Student: The target is the bacterial ribonuclease P protein component: MLAKDIKLSRKDNIREIIEKGTEIRSSYFVIKISPSDSDHTKFAVVVSSKISKKAVERNKLRRRIYEIIRLNLNKFSIEPAEKIVILTRSRAISASYKTLENELIKIL

The starting minibinder is: QEEEEEELESLFLLYYFLYNYYYAYATEGEAETEEEREEAREALAEIEEEMAQLSPETLRRFDELWDRYEAQ

Backbone model:
Amino acid sequence: MLAKDIKLSRKDNIREIIEKGTEIRSSYFVIKISPSDSDHTKFAVVVSSKISKKAVERNKLRRRIYEIIRLNLNKFSIEPAEKIVILTRSRAISASYKTLENELIKIL
Amino acid sequence: QEEEEEELESLFLLYYFLYNYYYAYATEGEAETEEEREEAREALAEIEEEMAQLSPETLRRFDELWDRYEAQ
């Protein structure tokens, strides 16, 4: 399976996850978590259009976070399966890969 | 009062998340198909219509919340 297997689909009710999900805030992320009936956890990564004026930077950050998630799935304490929406805060744009990786492993 | 501020912040976060989620699909290449892109454009339009029903004061408060969120 490819990277898409970890992404929430358009069929998932993103609005409901954001409205009703449990909220976790950190220096780099705001995270919303809801229970899932599926057999594995799925994620949506949201990068604010106001964090950077350059779409290239926003796309790069978004892809970097998905890569961190995919490579560290075995390290997250996620049972049962969940639907997770991750919003980046502005500090994430200038953070190193390692900093973001460590923060996600700590939170998730 | 405090409950009103908490409700305002929750509403802000809802639209902040939703807008930026669909914006990436509609305009920044996150969509892999034209169908996904069109669905995201429709979702953005719905979000914009919902926000247009908010008072100018509420929308100004969203800008203030945005600045505070970015400063943390």

Tutor: All structures here, and all verdicts on whether a swap strengthens, weakens or maintains binding, come from computation rather than measurement.

Student: What does L18F do?

Tutor: Predicted affinity holds about level. In the binder's first helix, Phe18 rests against target Ile14, Arg15 and Ile18, as leucine does. The pose shifts, trading some neighboring contacts for others, and the starting design remains the current lead.

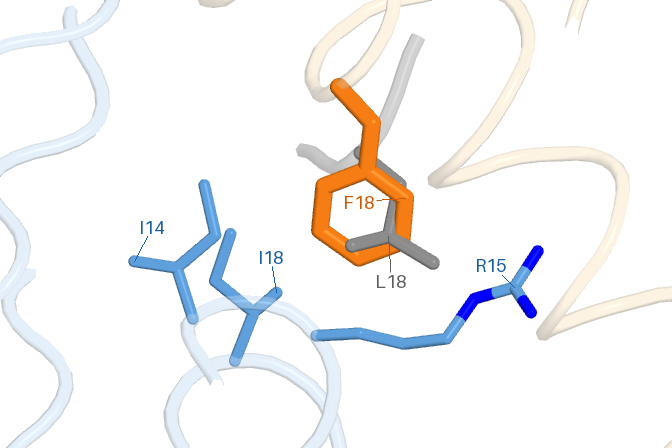
L18F beside target Ile14, Arg15 and Ile18, with the old side chain gray, the new one orange and target residues blue. Throughout, dashed lines are the polar contacts of just the one model drawn; only those that persist from model to model count as bonds in the text.

Student: And N20T/G29Y?

Tutor: Predicted affinity decreases, so neither is kept. Binder Thr20 touches target Val46, Val47 and Ser48 but lacks asparagine's hydrogen bonds to Ser49. In the binder's loop, Tyr29 reaches target Asn59 and Arg62, while its neighbor Glu28 loses a backbone bond to Asn59. Either swap could be responsible.

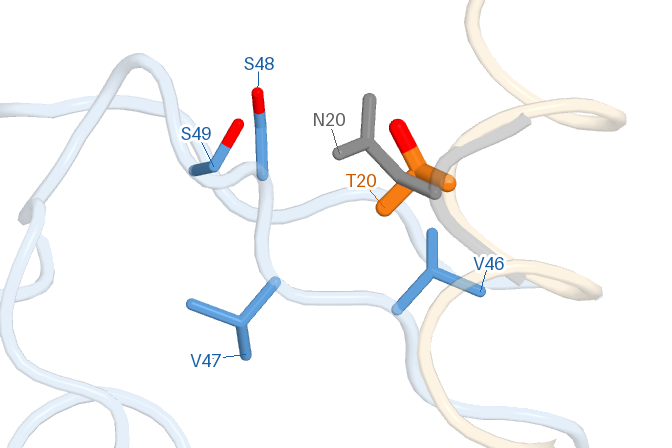
N20T beside target Val46, Val47, Ser48 and Ser49.

Student: How about L13W?

Tutor: There is little change in predicted affinity, and the current lead stays. Binder Leu13 only grazes the target, whereas tryptophan lies against target Val30 and Leu87. Hydrogen bonds from the binder's tail disappear, perhaps offsetting that gain.

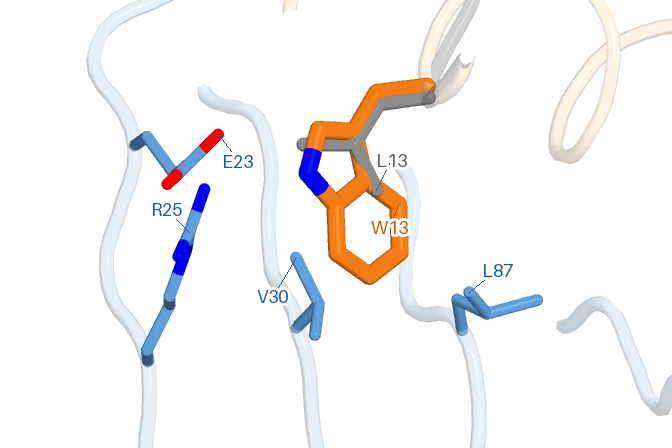
L13W with target Glu23, Arg25, Val30 and Leu87.

Student: What comes of Y15S/Y22F?

Tutor: This candidate decreases predicted affinity and is dropped. Neither first-helix position touches the target steadily, before or after. Binder Gln72 loses its hydrogen bond to target Arg89, but the contacts offer no direct explanation.

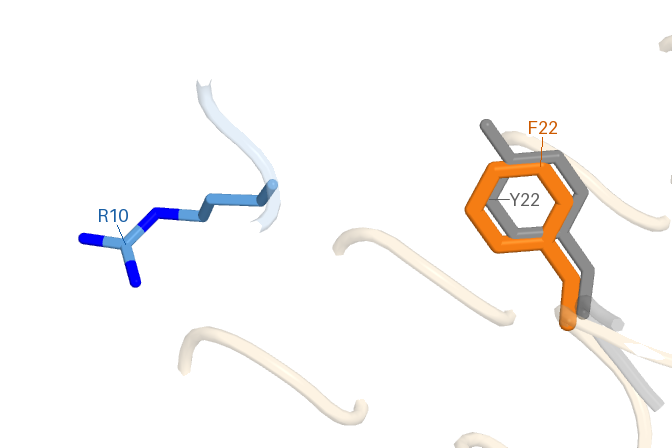
Y22F near target Arg10.

Student: What about E9D/E30K/E39Y?

Tutor: Predicted affinity decreases sharply, and no reliable pose emerges. In the current lead, which stays, binder Glu9 forms a salt bridge with target Arg25, Glu30 with Lys7 and Arg62, and Glu39 with Arg10. Shortening one acid, reversing another's charge and neutralizing the last plausibly spoils the match to this positive surface.

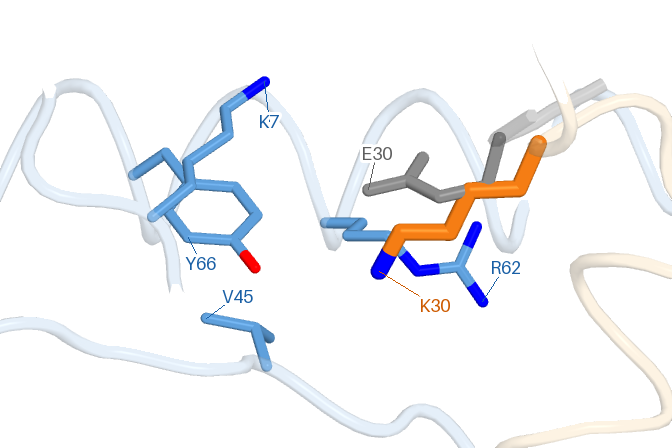
E30K with target Lys7, Val45, Arg62 and Tyr66.

Student: How does F17M/A24G/E28D fare?

Tutor: Predicted affinity increases, making this the current lead. Binder Met17 retains phenylalanine's contacts with target Ile18, Lys32, Val85 and Leu87, though not Val30. Gly24, like alanine, only brushes target Arg62, and the shorter Asp28 preserves the salt bridges to target Arg58 and Arg62. Flexible methionine may fit the hydrophobic patch more comfortably, but no swap can be credited alone.

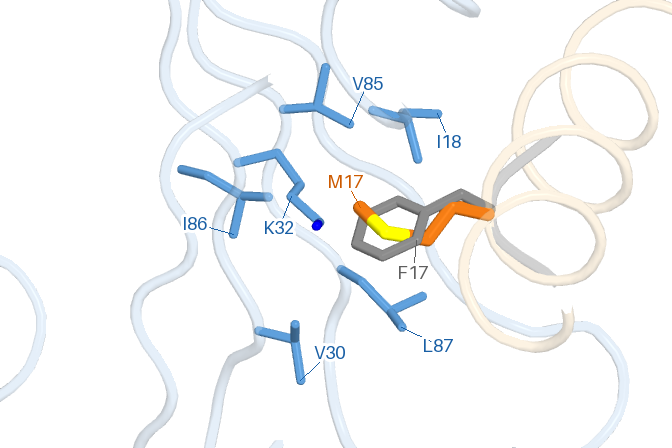
F17M among target Ile18, Val30, Lys32, Val85, Ile86 and Leu87.

Student: And E70S?

Tutor: It leaves predicted affinity essentially unchanged and is not adopted. Glu70, in the binder's third helix, hydrogen-bonds to target Ser90, while serine merely skims Lys50 and Ser90. That bond seems dispensable.

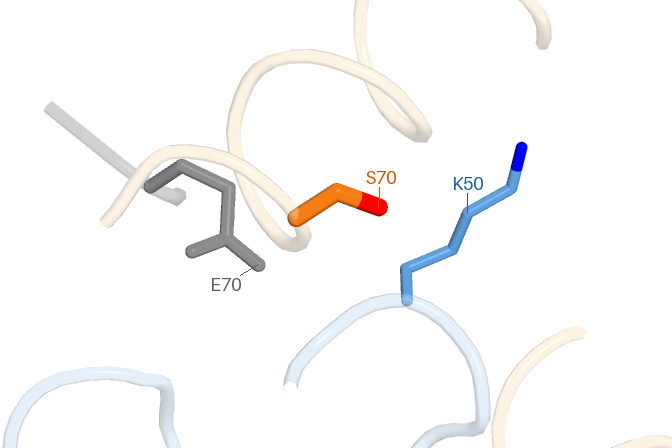
E70S near target Lys50, with the old binder laid onto the new pose.

Student: What happens with Y69L?

Tutor: An increase in predicted affinity makes it the current lead. Binder Tyr69 hydrogen-bonds to target Arg25 and leans on Arg25 and Val30. Leucine gives these up, keeping only the backbone bond to target Arg89. The gain belongs to this swap, though the contacts do not explain it.

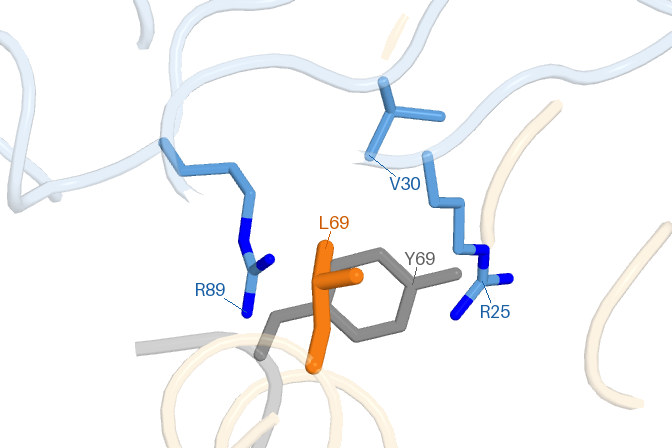
Y69L with target Arg25, Val30 and Arg89.

Student: What does L13M/E50D bring?

Tutor: Predicted affinity is about the same, so the current lead stands. Binder Met13 trades leucine's contact with target Val30 for glancing touches across that area. In the second helix, Asp50 loses glutamate's salt bridge to target Arg15, probably for lack of reach, with no evident net cost.

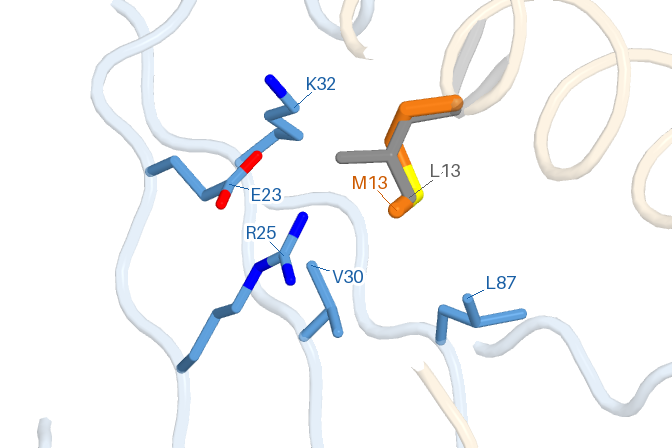
L13M with target Glu23, Arg25, Val30, Lys32 and Leu87.

Student: And L14M/E30R?

Tutor: The decrease in predicted affinity is large, and both are discarded. Binder Met14 meets target Ile18 and Glu19 just as leucine does. Arg30, however, replaces salt bridges to target Lys7 and Arg62 with a positive charge beside Arg62, and binder Asp28 also loses its bridge to that arginine. Repulsion is the likelier cause.

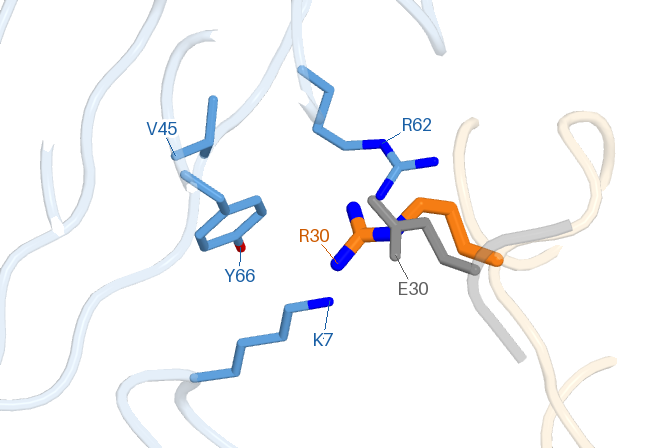
E30R with target Lys7, Val45, Arg62 and Tyr66.

Student: How about M17F/E30I/L69D?

Tutor: Predicted affinity decreases, leaving the current lead in place. Binder Phe17 regains target Val30, and Asp69 forms salt bridges with target Arg25 and Arg89. Ile30 still touches target Arg62 but, being uncharged, cannot pair with it or Lys7. That loss may outweigh the new contacts, although the other swaps could also hurt.

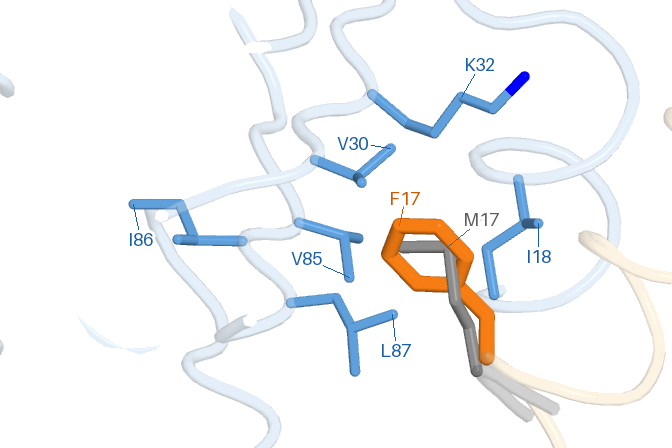
M17F among target Ile18, Val30, Lys32, Val85, Ile86 and Leu87.

Student: What about L13W/L14N/M17L?

Tutor: These decrease predicted affinity and are set aside. Binder Trp13 spreads over target Arg25, Val30, Leu87 and Arg89. Asn14 exchanges contact with target Glu19 for a hydrogen bond to Lys32, and Leu17 misses target Val85. Since L13W alone is neutral in the starting design, poorer hydrophobic packing at 14 or 17 is the stronger suspect.

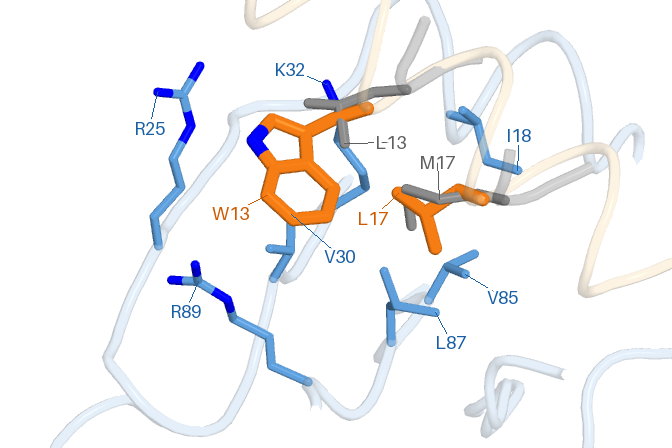
M17L and L13W with target Ile18, Arg25, Val30, Lys32, Val85, Leu87 and Arg89.

Student: What does L54F/D67V do?

Tutor: Predicted affinity increases, and this becomes the current lead. Neither binder position, 54 in a loop or 67 in the third helix, has steady target contact before or after. The swaps might stabilize the binder's own fold, but that is conjecture.

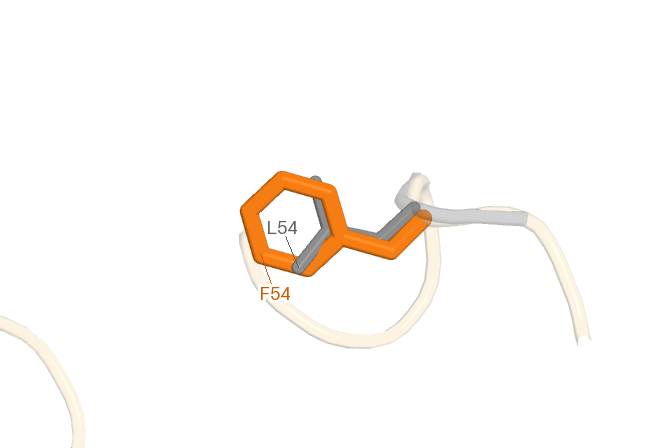
L54F, with no target residue close enough to be drawn.

Student: And L14I/Y21D?

Tutor: Predicted affinity decreases steeply, with no trustworthy pose, so the candidate is rejected. Binder Leu14 lies against target Ile18 and Glu19, and Tyr21 against Ile14, Ala44 and Val46. Isoleucine is a conservative replacement, so the likelier problem is aspartate putting a small, charged group where a ring covers hydrophobic surface.

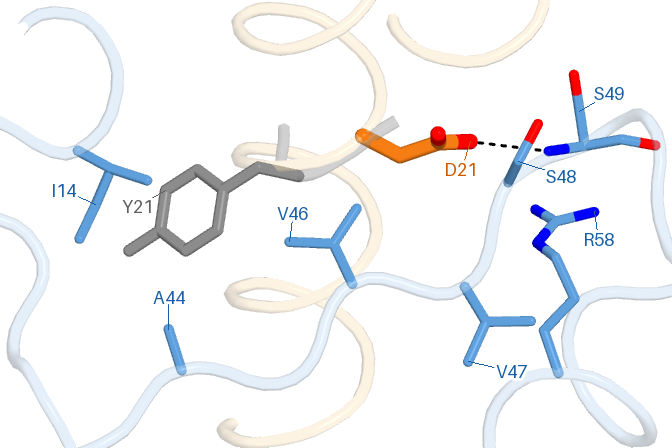
Y21D with target Ile14, Ala44, Val46, Val47, Ser48, Ser49 and Arg58.

Student: How does L69F/E70R turn out?

Tutor: With a decrease in predicted affinity, it is passed over. Binder Phe69 adds packing against target Val30, Leu87 and Arg89 but loses the backbone bond to Arg89. Arg70 holds target Ser90 only through a backbone bond. Positive charge near target Arg89 may be unwelcome, or a ring at 69 may fit poorly, as Y69L suggests.

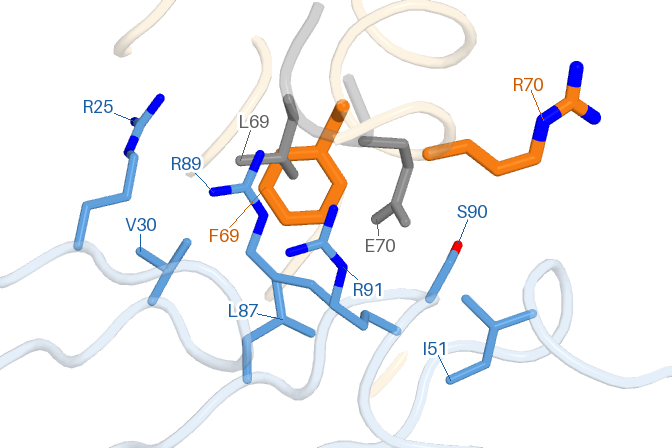
L69F and E70R with target Arg25, Val30, Ile51, Leu87, Arg89, Ser90 and Arg91.

Student: And N20D?

Tutor: Predicted affinity decreases, so asparagine stays. Binder Asp20 keeps its contact with target Ser48 and bond to the Ser49 backbone, and adds hydrogen bonds to both serines. Those contacts do not account for the result, though stripping water from a charged group may cost more than the bonds repay.

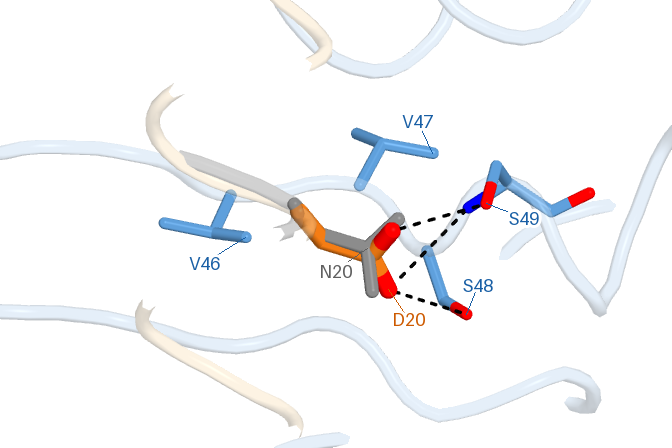
N20D beside target Val46, Val47, Ser48 and Ser49.

Student: Which design is best overall?

Tutor: The one carrying F17M/A24G/E28D, Y69L and L54F/D67V, whose predicted affinity is far above the starting design's and whose interface is modelled with confidence.

Its sequence is: QEEEEEELESLFLLYYMLYNYYYGYATDGEAETEEEREEAREALAEIEEEMAQFSPETLRRFDELWVRLEAQ

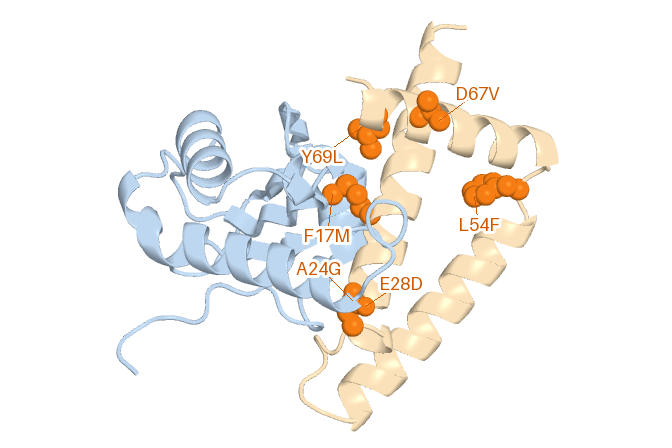
The final complex, with the target pale blue, the binder pale orange and side chains that differ from the start as orange spheres.

Student: What does this target want from a binder?

Tutor: The predictions favor a hydrophobic first-helix face with acids around it. Binder Leu14, Met17, Leu18 and Tyr21 cover the patch formed by target Ile14, Ile18, Ala44, Val46, Val85 and Leu87, while neutral, polar Asn20 meets Ser48 and Ser49. Binder Asp28 and Glu30 pair with target Arg58, Arg62 and Lys7, and Glu36 and Glu39 with Arg10. At binder position 69, leucine is preferred to tyrosine, while 13 and 18 tolerate larger rings and 70 tolerates serine.

The predictions argue against aspartate at 20 and, on the evidence of combined swaps, against positive charge at 30 or polar replacements at 14 and 21. Extra contacts alone do not ensure higher predicted affinity.